# Mutational analysis of a nanobody against endoribonuclease L-PSP

A loop phenylalanine is the most distinctive residue of this site on endoribonuclease L-PSP from Nitrobacteraceae. Its loop also carries aspartates and an arginine, and the neighbouring helical surface mixes charged and nonpolar side chains. The binder is a 117-residue nanobody (VHH). All structures and outcomes here are computed, and none has been checked by experiment.

Target sequence: MSSQSAAAAGFSNAVEVRGPQRTLYIAGQVASFDDGRIPGNIEAQCHLIWDKIEKLLQDATMTLSDVVKTTVFLTSADDVDAFRRVRAQRLGDVKPASTLVVVSALVRPEFRVEIEAIASKAE

Starting nanobody sequence: QVQLQESGGGLVQPGGSLRLSCAASGSLSRFIEMGWYRQAPGKQRELVAAIFRLGVTDYADSVKGRFTISRDNAKNTVYLQMNSLKPEDTAVYYCTATGRSDFRTYWGQGTQVTVSS

Predicted complex (target, then binder):
Amino acid sequence: MSSQSAAAAGFSNAVEVRGPQRTLYIAGQVASFDDGRIPGNIEAQCHLIWDKIEKLLQDATMTLSDVVKTTVFLTSADDVDAFRRVRAQRLGDVKPASTLVVVSALVRPEFRVEIEAIASKAE
Amino acid sequence: QVQLQESGGGLVQPGGSLRLSCAASGSLSRFIEMGWYRQAPGKQRELVAAIFRLGVTDYADSVKGRFTISRDNAKNTVYLQMNSLKPEDTAVYYCTATGRSDFRTYWGQGTQVTVSS
């Protein structure tokens, strides 16, 4: 996929970081609240995960604009368009390098999406 | 400190309607999600409906098509419009909000809804 096609799809084929950096490795986030509830709607799951990632970034004094890499696990190809629409809404012009795969299952059957991320910010 | 105050509960006949309101003690922008849970006697508390900060909603299967969650950000209030009520909807309804900064769920005191002939 060309760089122009990747940007239109909401990611970059590559992201280069140079110089001294702070790097945050964000474990895969799933769409559960602290009471164990999991939203049934795929877009709600995506939004909850982005809110969790934003919280982790804020705790490190970063924003979504600092995200350089994501890895996205879906349990159904039917959810790809919904995931991409929510990503565009949440990331805007931020275009991390991205892997998206469809897997047979996540650790709980109610999870339809999991996202891990790496963020990097100049010191 | 989050305070949530429910109102609008009461007694209604099957097929009737009620509108629940939940006033928050500050801006709704502080929450990733607000919603309604219910608990019938002898049963576990269950999600009824939720609305996320950016407007996405989620509903329990048992209420889809009958209940609508909405919010008025200017009034710091979330609503649950309950139509076509059934005896099975009888419960205490609790307003909830989940904080953006702490991911903790805050609960109101609850309001009784009774659907009976």

Numbering runs sequentially along each chain rather than following an antibody scheme. All mutations are in the binder, and each trial is made from, and compared with, the best design so far.

Trial 1. The variant with E33F in CDR1 and F103Y in CDR3 is predicted to bind much worse and is dropped. Originally, binder E33 lies against target F33 and forms a salt bridge with target R37, while binder F103 rests on the target helix at D51, K52 and K55. The mutations remove a charge and add a hydroxyl, respectively. The variant has no reliable pose, and their effects cannot be separated.

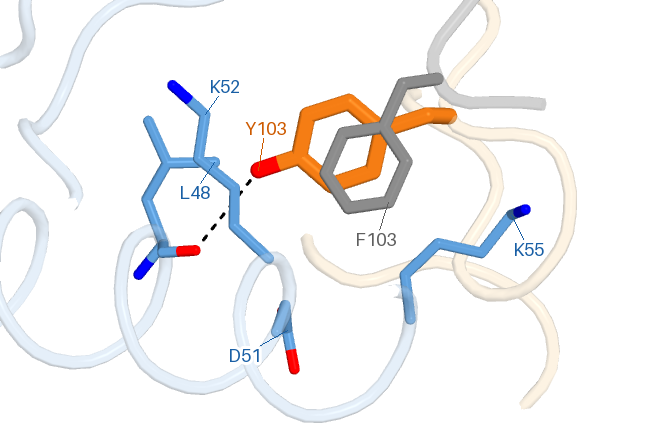
F103Y beside target L48, D51, K52 and K55, with the old side chain gray, the new one orange and target residues blue. The close-ups each come from a single predicted structure, whose polar contacts are dashed; the discussion ignores those that don't recur across predictions.

Trial 2. Consider E33W with F103H. Predicted affinity is greatly lowered relative to the starting design. Tryptophan brings considerable bulk to the space by target F33 and R37, and histidine offers the helix a smaller, more polar ring. Either could be responsible, and the modelled complex is too uncertain to decide.

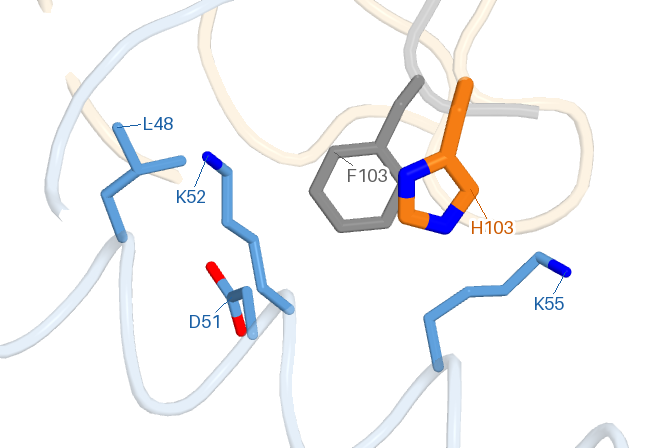
F103H, laid onto the earlier design's pose, near target L48, D51, K52 and K55.

Trial 3. If the binder undergoes L54G and V56I in CDR2, its complex is expected to form far less readily. Binder L54 packs against target H47 and R90, and binder V56 against target E43 and A44. Glycine removes one packing side chain and loosens the backbone, while isoleucine enlarges the other. Both are plausible costs, but no dependable pose emerges to distinguish them.

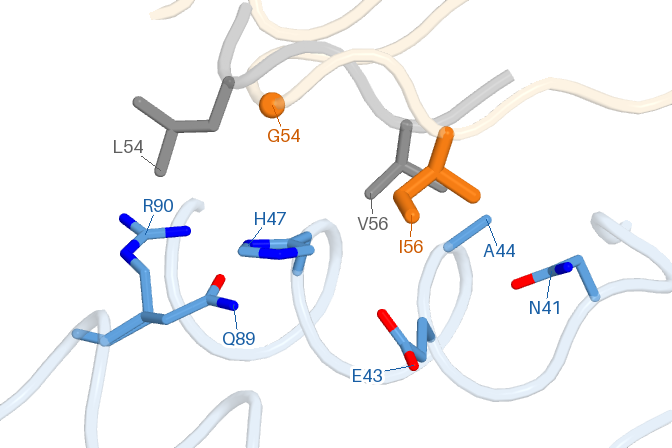
L54G and V56I among target E43, A44, H47 and R90.

Trial 4. Following R100W and F103R in CDR3, computed affinity decreases sharply. Binder R100 only grazes target E54 and K55, whereas F103 makes a substantial helix contact. An arginine at 103 might be repelled by target K52 and K55, although the variant's placement is unresolved and the tryptophan may also contribute.

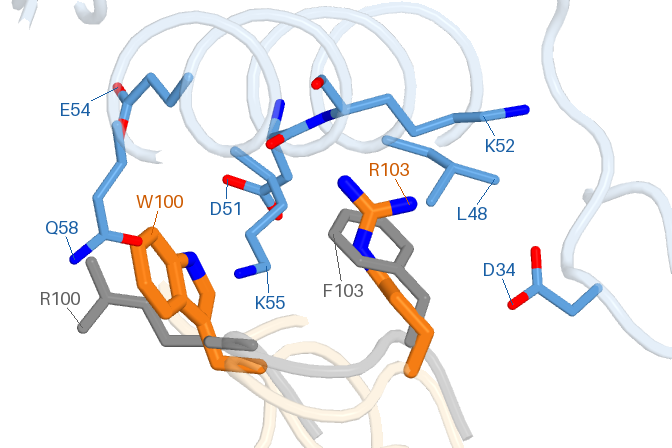
R100W and F103R near target D51, K52, E54 and K55.

Trial 5. With E33G alone, the variant is predicted to bind more weakly than the best design so far. Glycine gives up both the packing on target F33 and the salt bridge to target R37, and the pose becomes uncertain. A side chain seems useful here, though this does not establish whether charge or packing matters more.

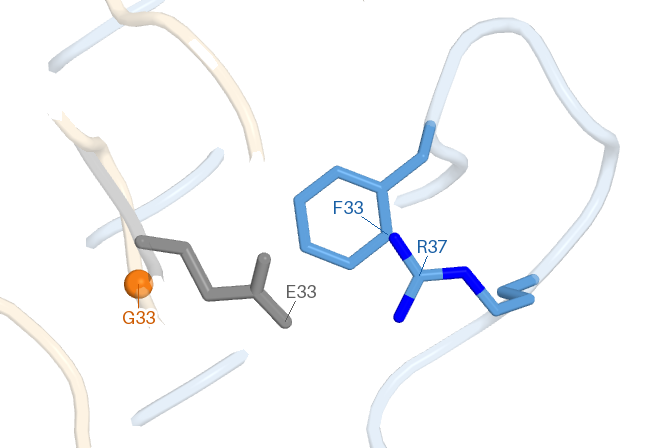
E33G beside target F33 and R37.

Trial 6. Once V56Y and D58S are made in CDR2, the binder is expected to grip the target far more loosely. Tyrosine replaces the compact valine against target E43 and A44, and serine shortens the side chain that hydrogen-bonds to the backbone of target G40. No convincing complex is modelled, so either change may be at fault.

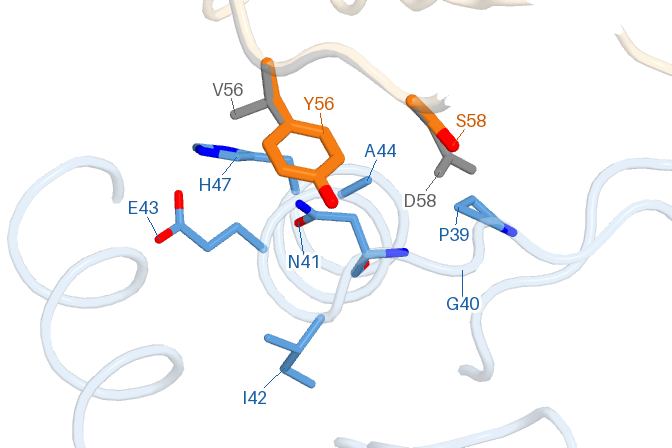
V56Y and D58S, laid onto the earlier design's pose, near target G40, E43 and A44.

Trial 7. The single V56Y variant is predicted to bind much worse and is discarded. It too lacks a settled pose, so the tyrosine suffices for a large loss without D58S. The likely reason is that the helix surface at target E43 and A44 leaves too little room for a ring.

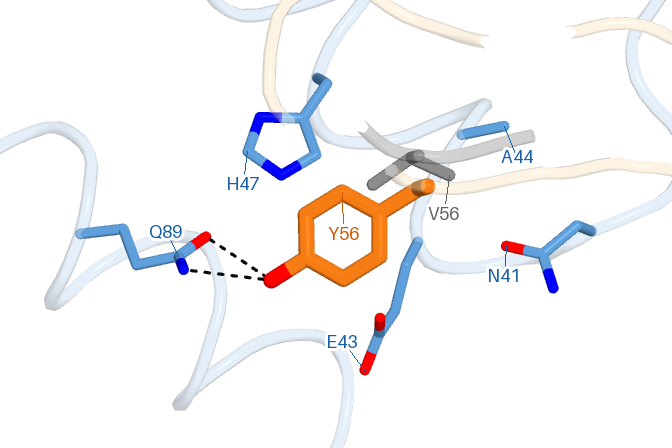
V56Y facing target E43, A44 and H47.

Trial 8. Consider F52L in CDR2. Modelled affinity is greatly lowered. Binder F52 spans the target's loop and helix, touching F33, P39 and A44. Leucine is also nonpolar but yields no reliable pose, which suggests that the ring's breadth and flat shape are needed to fill this space.

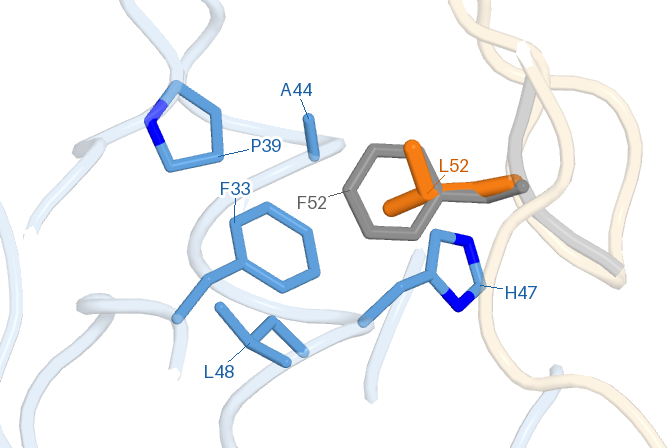
F52L among target F33, P39, A44, H47 and L48.

Trial 9. If the binder undergoes D58V and, in CDR3, T98Q, the complex is predicted to form less readily. Valine cannot make the side-chain hydrogen bond to target G40, and glutamine puts a longer polar group where threonine packs on target F33. The new contacts are uncertain, and neither mutation can be singled out.

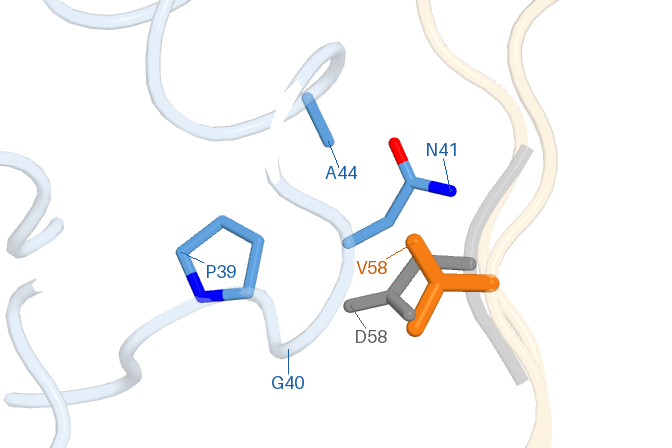
D58V near target P39, G40, N41 and A44.

Trial 10. Following R30S in CDR1, predicted affinity increases, and the variant becomes the best design so far. Neither arginine nor serine makes a lasting target contact, but nearby binder I32 gains packing on target F33. The benefit is presumably indirect, perhaps through a shift in CDR1.

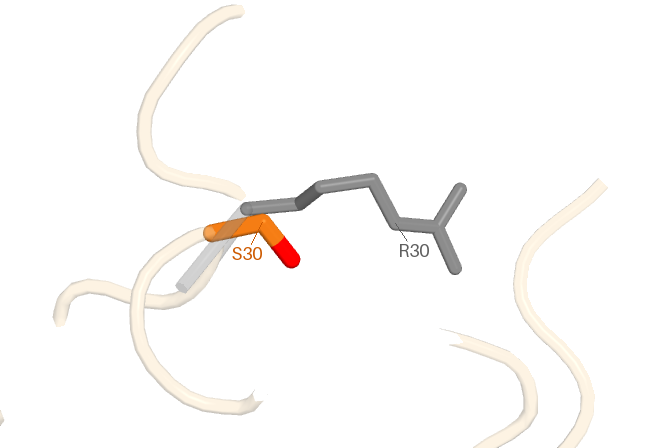
R30S, with no target residue close enough to be drawn.

Trial 11. With F103R added to the R30S design, the variant is computed to bind far more weakly. This isolates one mutation from trial 4, and again no trustworthy pose results. Phenylalanine probably covers the nonpolar stems of target K52 and K55, whereas arginine brings like charge toward them, a cost that target D51 apparently cannot offset.

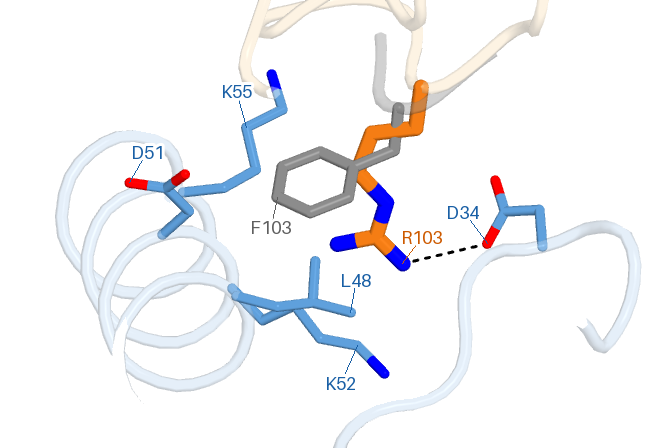
F103R beside target D51, K52 and K55.

Trial 12. Once E33Y and, in CDR2, T57Q are made, the binder is predicted to grip more tightly, and both are carried forward with R30S. Binder Y33 packs on target F33 without the salt bridge to R37, so that bridge is dispensable in this setting. Binder T57 only brushes target N41, and Q57 has no persistent contact.

Elsewhere, binder F52 gains packing on target L48, and binder T105 hydrogen-bonds to target D34 through both backbone and side chain. Binder I32 loses target F33, and binder D58 loses target G40. Contact between the two aromatic rings may help, but the gain belongs to the pair of mutations. It also cautions against blaming the rings at binder position 33 for trials 1 and 2.

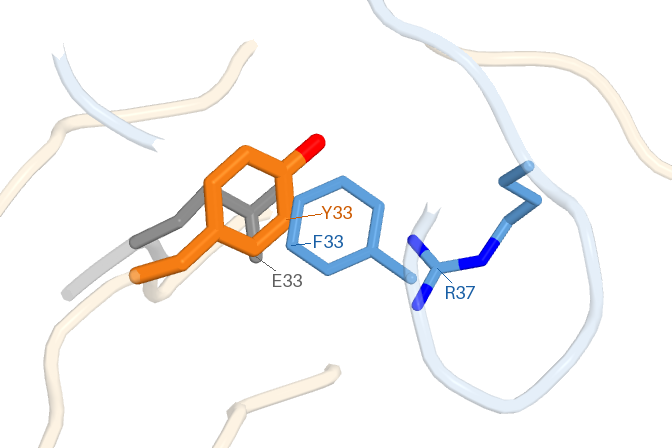
E33Y beside target F33 and R37.

Trial 13. The R104S variant, altered in CDR3, is predicted to bind much worse and is dropped. Binder R104 has only marginal contact with target D34, and serine has no stable contact. However, neighbouring T105 loses both hydrogen bonds to D34, while binder D58 regains its bond to target G40. The arginine may hold CDR3 near the acidic loop, through charge attraction or loop shape.

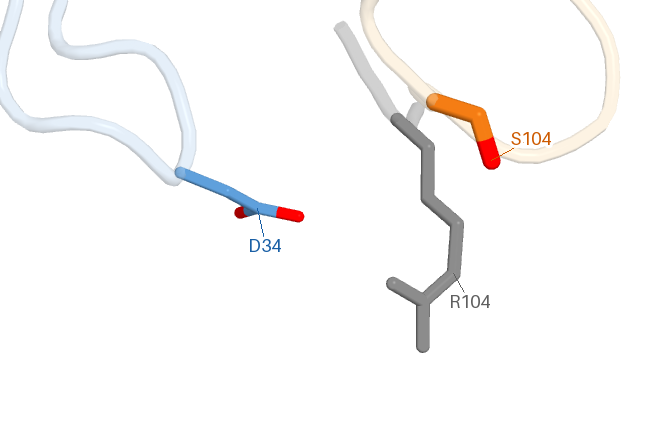
R104S near target D34.

Trial 14. Consider T105R in CDR3. Expected affinity is greatly lowered relative to the best design so far. The threonine hydrogen-bonds to target D34 and R37, whereas the variant cannot be placed with confidence. Arginine is probably too long to reproduce those bonds and may be repelled by target R37.

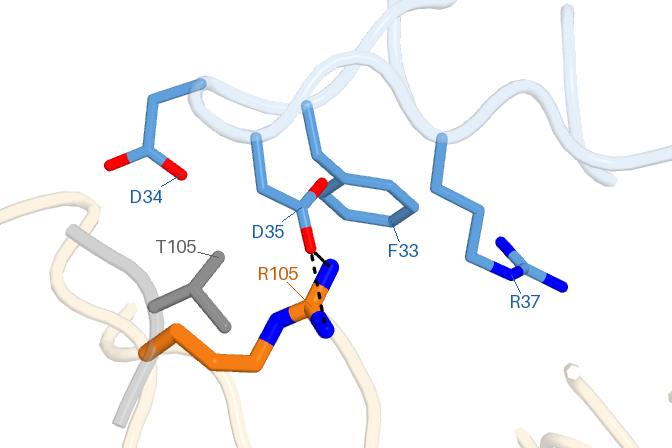
T105R among target F33, D34, D35 and R37.

Trial 15. If the binder undergoes T98A, its complex is predicted to form far less readily. Binder T98 packs against target F33, and trimming it to alanine leaves the pose undefined. Together with the T98Q-containing variant of trial 9, this suggests a close fit for a small, branched side chain.

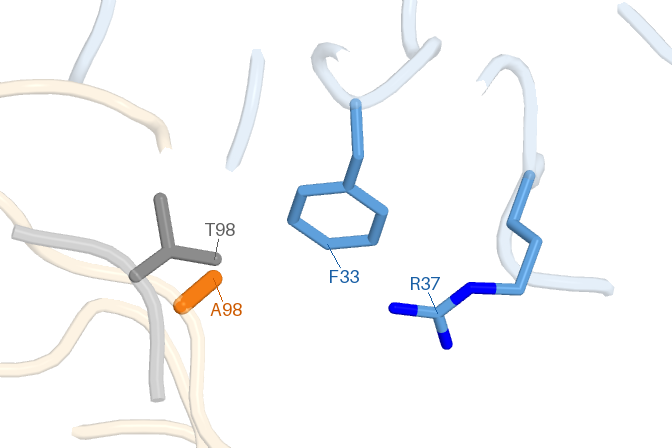
T98A near target F33 and R37.

Trial 16. Following Q57T and T105R, computed affinity decreases steeply. Restoring threonine at 57, where glutamine holds no target contact, does not rescue the replacement of T105 and its bonds to target D34 and R37. The pose is again unresolved. Because T105R alone is so costly, little can be learned about position 57.

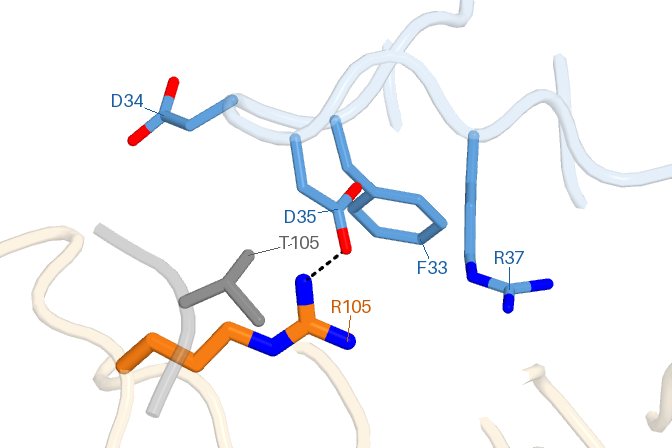
T105R beside target D34, D35 and R37.

Trial 17. With L54I and F103M, the variant is predicted to bind more tightly, and both mutations are kept. Binder I54 retains the contact with target H47 but not R90, and M103 preserves the packing on target D51, K52 and K55. Binder T105 gains contact with target D35, while binder R53 loses its salt bridge to target D51. Flexible, uncharged methionine may suit the lysine stems, but the contacts do not clearly explain the gain, and neither mutation is tested alone.

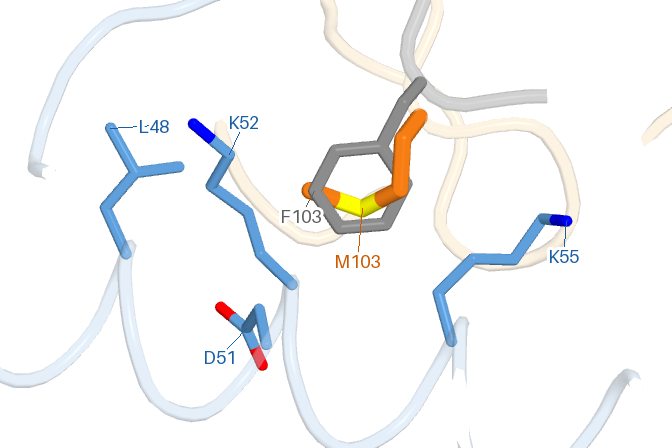
F103M beside target L48, D51, K52 and K55.

The best design overall carries R30S, E33Y, L54I, T57Q and F103M. It is predicted to bind far better than the starting nanobody, and its interface is modelled with confidence.

Final nanobody sequence: QVQLQESGGGLVQPGGSLRLSCAASGSLSSFIYMGWYRQAPGKQRELVAAIFRIGVQDYADSVKGRFTISRDNAKNTVYLQMNSLKPEDTAVYYCTATGRSDMRTYWGQGTQVTVSS

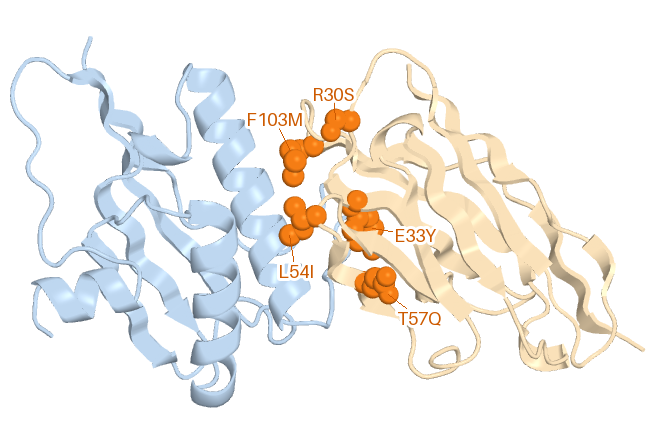
The final complex, with the target pale blue, the binder pale orange and side chains that differ from the start as orange spheres.

On the target's loop, the predictions favor enclosing F33 with an aromatic residue and a small branched one, binder Y33 and T98. They favor short, polar T105 for hydrogen bonds to target D34 and R37, with R104 retained beside it. Framework residues Y37 and W107 also pack on target R37, although neither is varied.

On the helix, the predictions favor nonpolar coverage: the ring of binder F52 over target A44, H47 and L48, compact I54 and V56 against H47, and I32 against D51. Uncharged M103 covers target D51, K52 and K55. The starting salt bridges from binder E33 and R53 appear dispensable, and serine is preferred to arginine at binder position 30. The changes to avoid in the binder are arginine at 103 or 105, a bulky ring at 56, glycine at 33, and smaller side chains in place of F52, T98 or R104.